# Fitting an antibody Fv to the strands of a RelE/StbE toxin

This site asks a binder to cover hydrophobic side chains while satisfying the polar groups beside them. Its strands present aromatic and small aliphatic residues along with backbone groups available for hydrogen bonding, and a neighbouring loop carries histidine and aspartate. The target is a RelE/StbE family mRNA interferase toxin from a type II toxin-antitoxin system of Methanosarcinales incertae sedis. All structures and binding effects here are computed rather than measured.

Target sequence: MYALFITNKVKKEIKKVPKQPLNRIYEAIESLKKEPRPKGALKIKGNEGYRLRVGDYRILYAVNDHDQVVYIYRVKSRGAVYK

Starting Fv: VH: QVQLPESGPRLVKPSETLSLTCSVSGEILSSVPQHFTWIRQHPGKGLEWIGNINQRGRTLYSPSLKTRLTISIDTSKNQFYLRLNSATAADTAVYYCARRTVQEPLWGGDNTIEVVWGQGTTVTVSS VL: DIVMTQSPLSLPVTPGEPASISCRSSQSSNLGEGITFLDWYLQKPGQSPQLLIYLVSNRASGVPDRFSGSGSGTYFTLKISRVEAEDVGVYYCMQSSDSSRTFGQGTKVEIK

H: and L: mark the binder's heavy and light chains, and residues without a prefix belong to the target. Numbering is sequential along each chain and follows no antibody scheme. Each candidate is made from the parent, the best design so far.

## Candidate 1

Changes: H:His35 to Ile and H:Glu104 to Ser. Predicted outcome: gain of affinity. In CDR-H1, isoleucine gives up a hydrogen bond to Asp67 and rests against both His66 and Asp67. In CDR-H3, serine trades a salt bridge with Lys33 for a hydrogen bond to the Leu4 backbone. A short polar side chain may suit this strand, though either change could supply the gain. Both carry forward.

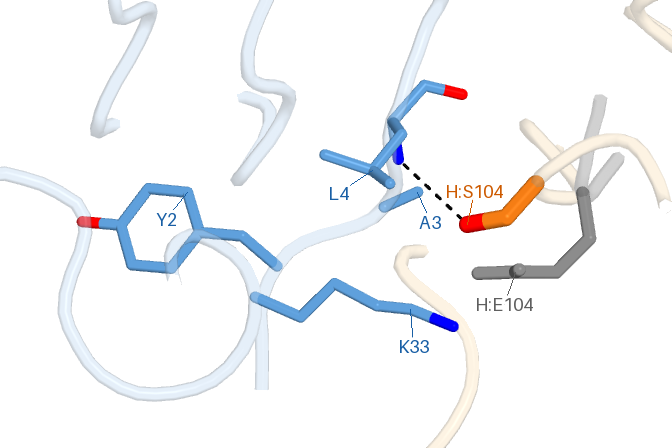
H:Glu104 to Ser, with the old side chain gray, the new one orange, and target Tyr2, Ala3, Leu4 and Lys33 blue. In every panel, a dashed line is a polar contact in that particular model; the discussion ignores those that don't recur across predictions.

## Candidate 2

The binder takes H:Pro33 to Trp and L:Phe37 to Ala; predicted affinity falls relative to the parent. The CDR-H1 proline lies against Tyr2, Ala3 and Gln68, whereas tryptophan reaches Ala3, Phe5, Val69 and Tyr71 as the binder shifts. Alanine in CDR-L1 loses the ring contact with Tyr71. Either the displacement or the lost packing could be responsible.

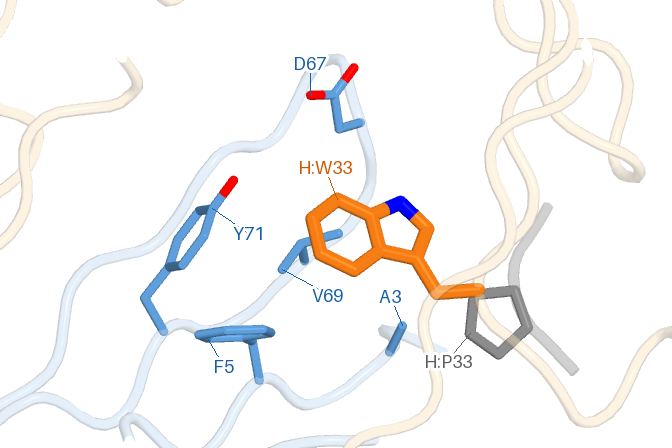
H:Pro33 to Trp near Ala3, Phe5, Val69 and Tyr71, with the old binder laid onto the new pose.

## Candidate 3

Changing H:Ser31 to Arg and L:Leu55 to Phe reduces predicted affinity. The CDR-H1 arginine only grazes Met1. In CDR-L2, phenylalanine keeps Phe5 and adds Val69 and Tyr71, but H:Asn111 loses its hydrogen bond to the Ile6 backbone. The extra packing may come at the expense of CDR-H3's fit.

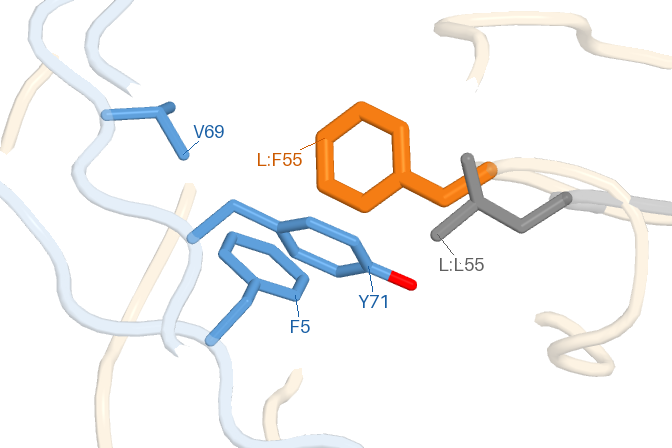
L:Leu55 to Phe beside Phe5, Val69 and Tyr71.

## Candidate 4

With H:Ser31 to Thr and L:Tyr54 to Phe, the binder is expected to bind much as before. Threonine makes only glancing contact with Met1. The framework ring at L:54 meets Phe5 with or without its hydroxyl, suggesting that this group contributes little. The parent stays.

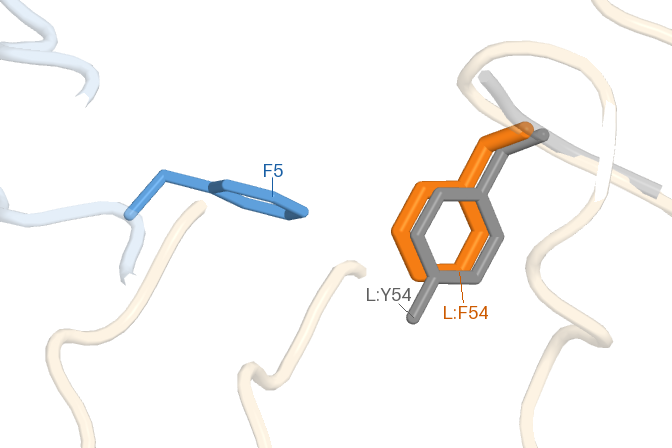
L:Tyr54 to Phe beside Phe5.

## Candidate 5

Changes: H:Ser30 to Val and H:Ser104 to Met. Predicted outcome: loss of affinity. Neither residue at H:30 in CDR-H1 engages the target consistently. Methionine lies against Leu4 but lacks the hydroxyl that bonds to its backbone, which makes it the likelier cause.

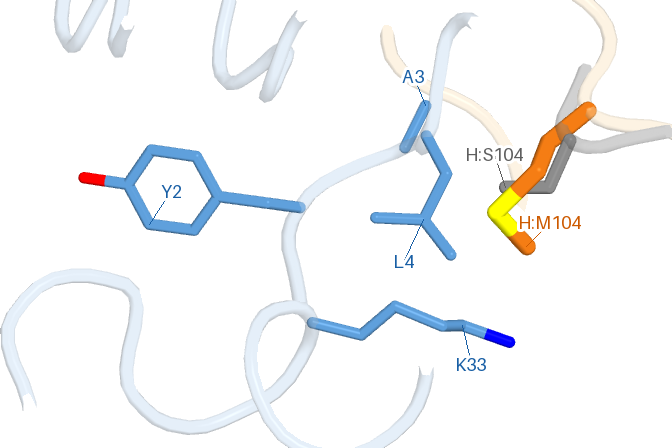
H:Ser104 to Met among Tyr2, Ala3, Leu4 and Lys33.

## Candidate 6

The binder takes H:Ser104 to Tyr and H:Asn111 to Phe; computed affinity drops below the parent's. CDR-H3 loses hydrogen bonds to the backbones of both Leu4 and Ile6. Phenylalanine does settle against Leu4 and Phe5, while tyrosine merely brushes its neighbours and seems to offer little in exchange for serine's bond.

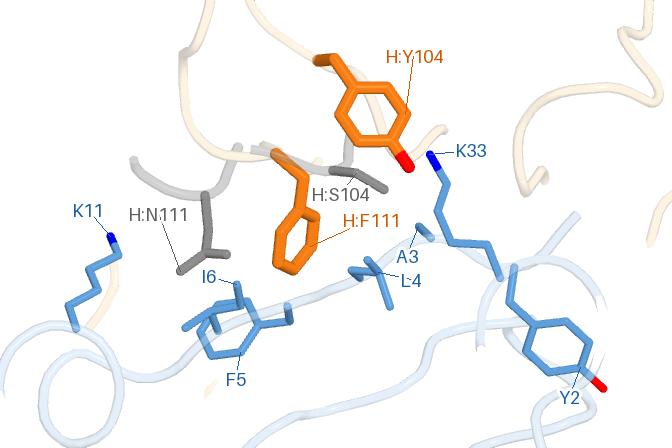
H:Asn111 to Phe and H:Ser104 to Tyr near Leu4, Phe5, Ile6 and Lys33.

## Candidate 7

Changing H:Asn52 to Gly and H:Val102 to Leu lowers modelled affinity. Glycine removes a CDR-H2 hydrogen bond to His66. In CDR-H3, leucine keeps Val69 but moves from Ala3 to Phe5, and H:Asp110 loses its salt bridge with Lys11. The missing bond and a poorer fit of the longer side chain may both contribute.

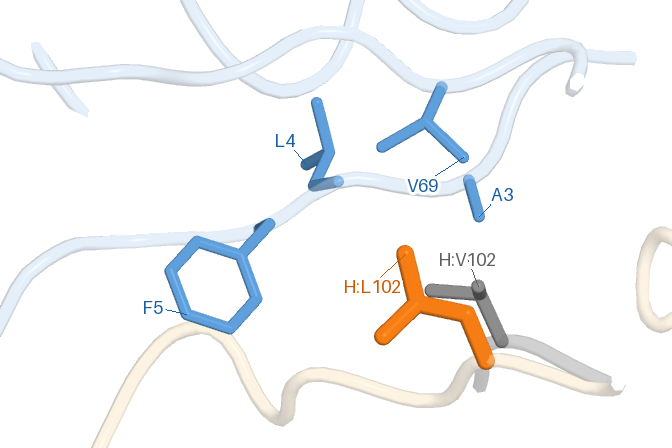
H:Val102 to Leu among Ala3, Leu4, Phe5 and Val69.

## Candidate 8

With H:Val102 to Phe and L:Arg101 to Met, the binder is predicted to bind far less tightly. Phenylalanine leaves Ala3 and Val69 for Phe5, and methionine in CDR-L3 abandons the salt bridge with Asp67. Losing a compact hydrophobic contact and a charge pair together could explain the size of the drop.

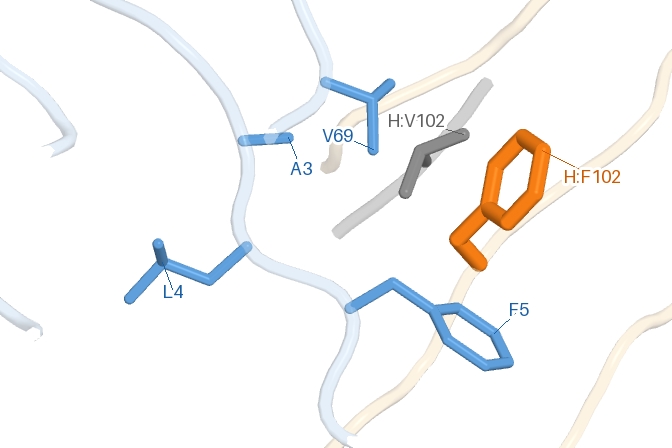
H:Val102 to Phe among Ala3, Leu4, Phe5 and Val69.

## Candidate 9

Changes: H:Asn52 to Leu and L:Phe37 to Lys. Predicted outcome: loss of affinity. Leucine touches His66 without hydrogen bonding to it. Lysine exchanges packing on Tyr71 for a salt bridge with Asp67, which already pairs with L:Arg101 in the parent. A second cation apparently does not repay what is lost.

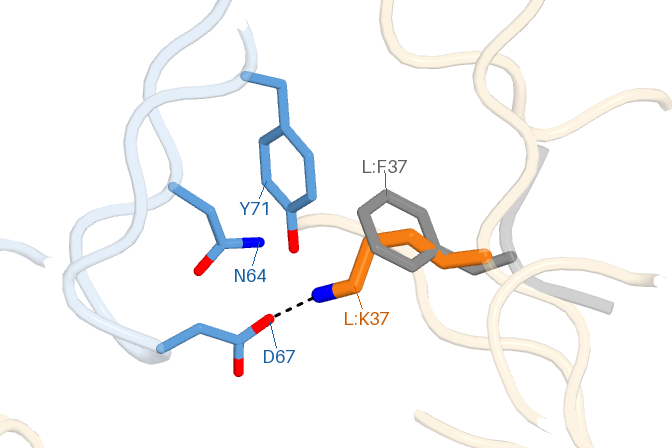
L:Phe37 to Lys near Asn64, Asp67 and Tyr71.

## Candidate 10

The binder takes L:Gly32 to Val and L:Arg101 to Tyr; predicted affinity decreases. Valine in CDR-L1 firms up glycine's marginal contacts with Ala62 and Tyr73. Tyrosine replaces the Asp67 salt bridge with a hydrogen bond, and the loss of charge plausibly outweighs the added packing.

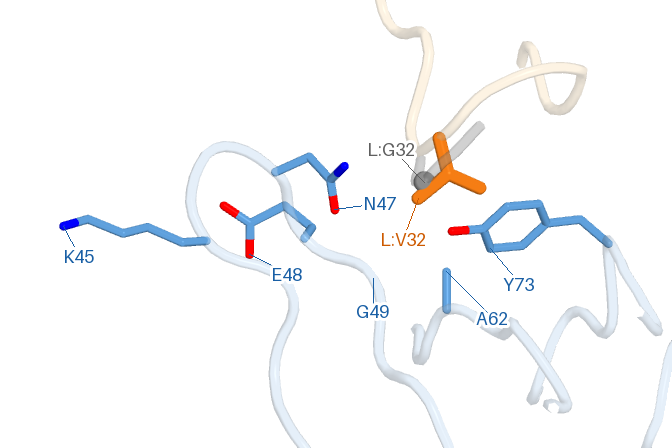
L:Gly32 to Val near Glu48, Ala62 and Tyr73.

## Candidate 11

Changing H:Arg100 to Ser and H:Gly109 to Leu, both in CDR-H3, is about neutral for predicted affinity. Position H:100 has no lasting target contact in either form. Leucine keeps the backbone hydrogen bond to Lys11 and adds packing there, but the salt bridge from H:Asp110 to Lys11 disappears. These effects may cancel, and the parent stays.

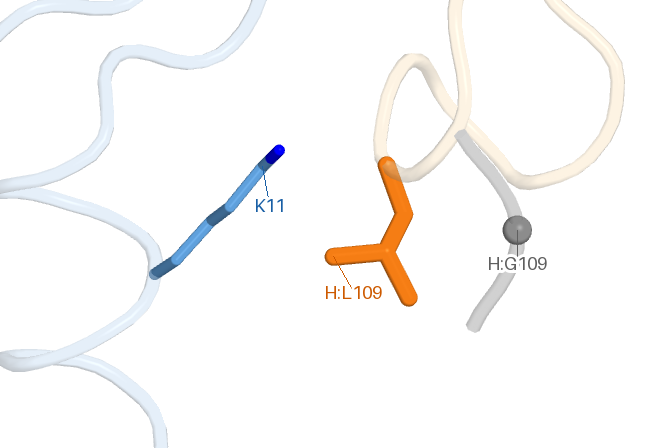
H:Gly109 to Leu beside Lys11, with the old binder laid onto the new pose.

## Candidate 12

With H:Asn54 to His and L:Arg101 to Lys, the binder is expected to bind less tightly. Histidine in CDR-H2 leans on Gln68 instead of bonding to the His66 backbone. Lysine preserves the Asp67 salt bridge, yet the binder shifts and H:Ser104 loses its bond to Leu4. Keeping the charge does not appear sufficient to hold this pair of changes in register.

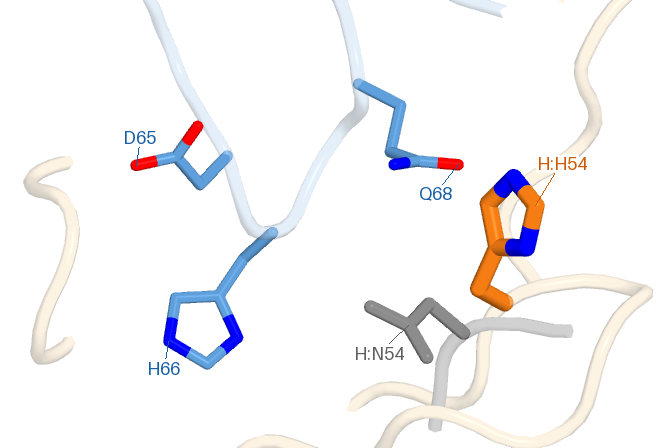
H:Asn54 to His near Asp65, His66 and Gln68.

## Candidate 13

Changes: H:Pro33 to Trp and H:Ser104 to Trp. Predicted outcome: a large loss of affinity. H:Trp33 keeps Ala3 and bonds to the Asp67 backbone but leaves Tyr2 and Gln68. H:Trp104 meets Phe5 in place of bonding to Leu4. The binder moves, and H:Ile35 and H:Asn54 lose their hold on His66, suggesting that the two indoles are too bulky for the parent's arrangement.

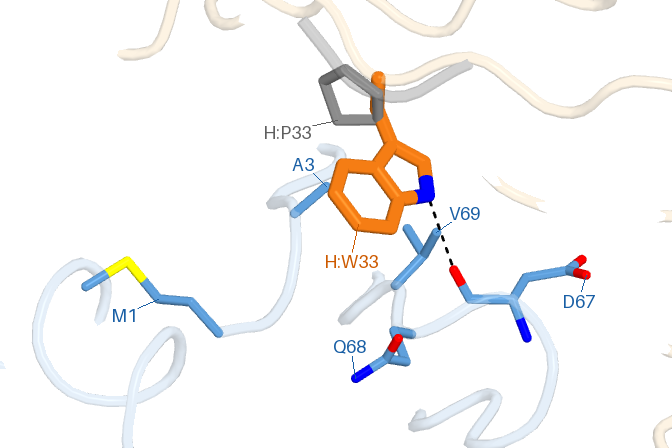
H:Pro33 to Trp near Ala3, Asp67 and Gln68, with the old binder laid onto the new pose.

## Candidate 14

The binder takes H:Arg58 to Ser and H:Asn111 to Phe; predicted affinity rises above the parent's. Serine in CDR-H2 hydrogen bonds to His66, which arginine only skims. Phenylalanine gives up the Ile6 backbone bond and covers Leu4, Phe5 and Val69. The same ring appears in candidate 6, so the loss there probably reflects H:Tyr104 or that particular pairing. Neither change is tested alone, and both carry forward.

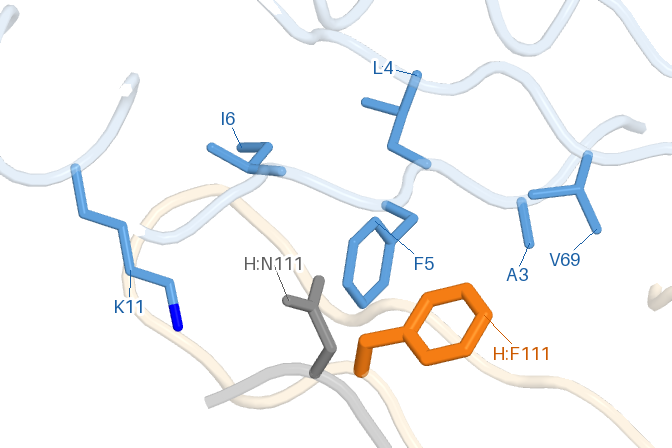
H:Asn111 to Phe among Leu4, Phe5, Ile6 and Val69.

## Candidate 15

Changing H:Ser31 to Arg and H:Trp107 to Leu leaves computed affinity about level. Arginine bonds to Met1 backbone to backbone, which requires no particular side chain. In CDR-H3, tryptophan touches Ile14 and Tyr26, while leucine touches Ile6, Tyr26 and Ile29. This hydrophobic patch seems to accept either, and the parent stays.

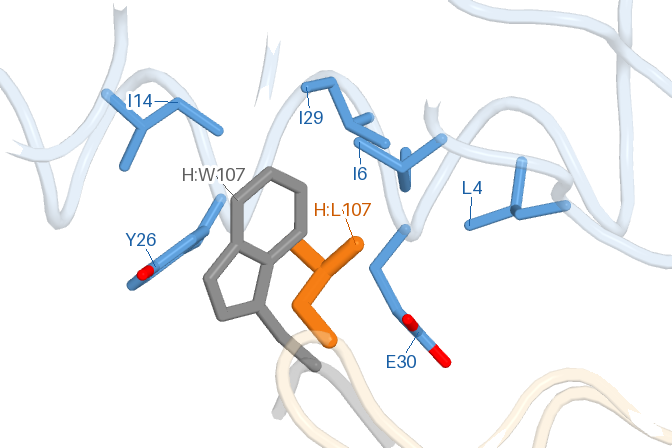
H:Trp107 to Leu among Ile6, Ile14, Tyr26 and Ile29.

## Candidate 16

With H:Ser58 to Thr and H:Trp107 to Tyr, the binder is predicted to bind about as well as the parent. Threonine loses the His66 hydrogen bond. Tyrosine keeps Tyr26 and trades Ile14 for Glu30, where it adds a backbone hydrogen bond. The gains and losses may balance, and neither change is kept.

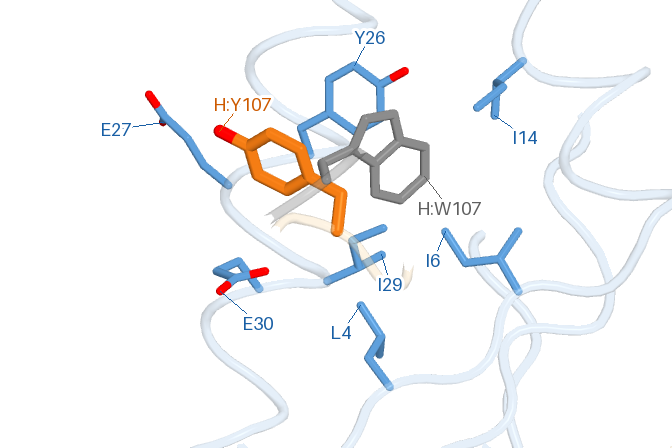
H:Trp107 to Tyr near Ile14, Tyr26 and Glu30.

## Candidate 17

Changes: L:Gly32 to Val and L:Ile35 to Val, both in CDR-L1. Predicted outcome: gain of affinity. Where glycine hardly reaches Tyr73, L:Val32 fits against Glu48, Ala62 and Tyr73. The shorter L:Val35 releases Phe5 but keeps Tyr71, and L:Glu33 leaves Tyr73 for a salt bridge with Lys9. Unlike candidate 10, this design adds L:Val32 while retaining L:Arg101, which may let the packing pay off, although L:Val35 could also contribute. Both changes carry forward.

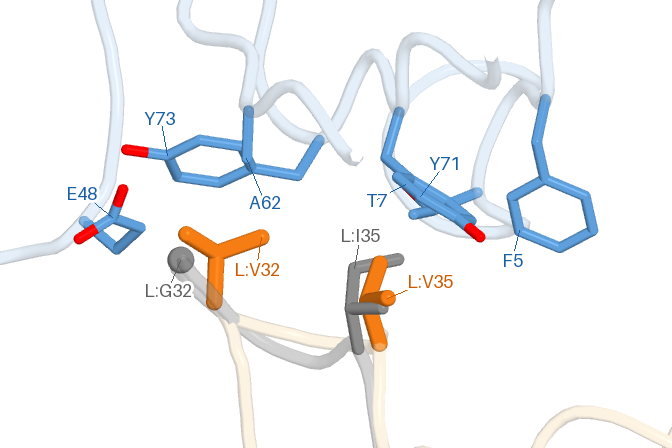
L:Ile35 to Val and L:Gly32 to Val near Phe5, Glu48, Ala62, Tyr71 and Tyr73.

## The resulting design

Candidate 17 is the best overall, with predicted binding far better than that of the starting Fv. It carries H:His35 to Ile, H:Arg58 to Ser, H:Glu104 to Ser, H:Asn111 to Phe, L:Gly32 to Val and L:Ile35 to Val, and its interface is modelled with confidence.

Final Fv: VH: QVQLPESGPRLVKPSETLSLTCSVSGEILSSVPQIFTWIRQHPGKGLEWIGNINQRGSTLYSPSLKTRLTISIDTSKNQFYLRLNSATAADTAVYYCARRTVQSPLWGGDFTIEVVWGQGTTVTVSS VL: DIVMTQSPLSLPVTPGEPASISCRSSQSSNLVEGVTFLDWYLQKPGQSPQLLIYLVSNRASGVPDRFSGSGSGTYFTLKISRVEAEDVGVYYCMQSSDSSRTFGQGTKVEIK

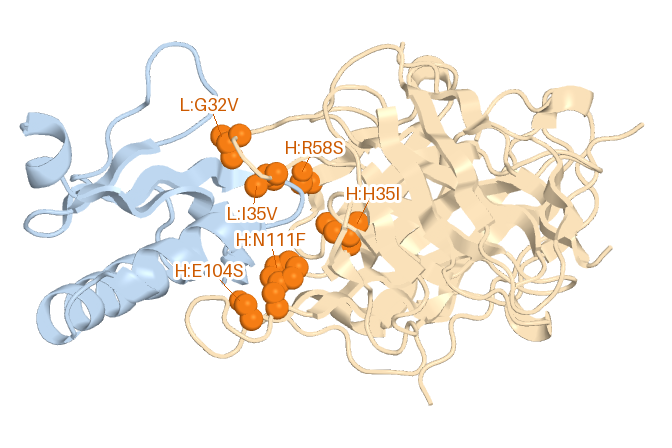
The final complex, with the target pale blue, the binder pale orange, and side chains that differ from the start as orange spheres.

## What this target wants

Every candidate pairs two changes, so preferences at single positions are inferences. Along the strands, the predictions favor compact residues at H:Pro33 and H:Val102 against Ala3, a small hydroxyl at H:Ser104 for the Leu4 backbone, and, alongside that serine, H:Phe111 over Leu4, Phe5 and Val69. On the light chain, they favor small branched side chains at L:32 and L:35 against Tyr73 and Tyr71, with the ring of L:Phe37 kept on Tyr71.

At the polar loop, they favor short hydrogen-bonding side chains at H:52, H:54 and H:58 around His66, H:Ile35 packed beside them, and L:Arg101 paired with Asp67. Positions H:31, H:107 and L:54 appear more permissive.

The predictions argue against added bulk at H:33, H:102 and H:104, and against replacing L:Phe37 or L:Arg101. In these models, a new contact seldom helps when established ones are displaced across the interface.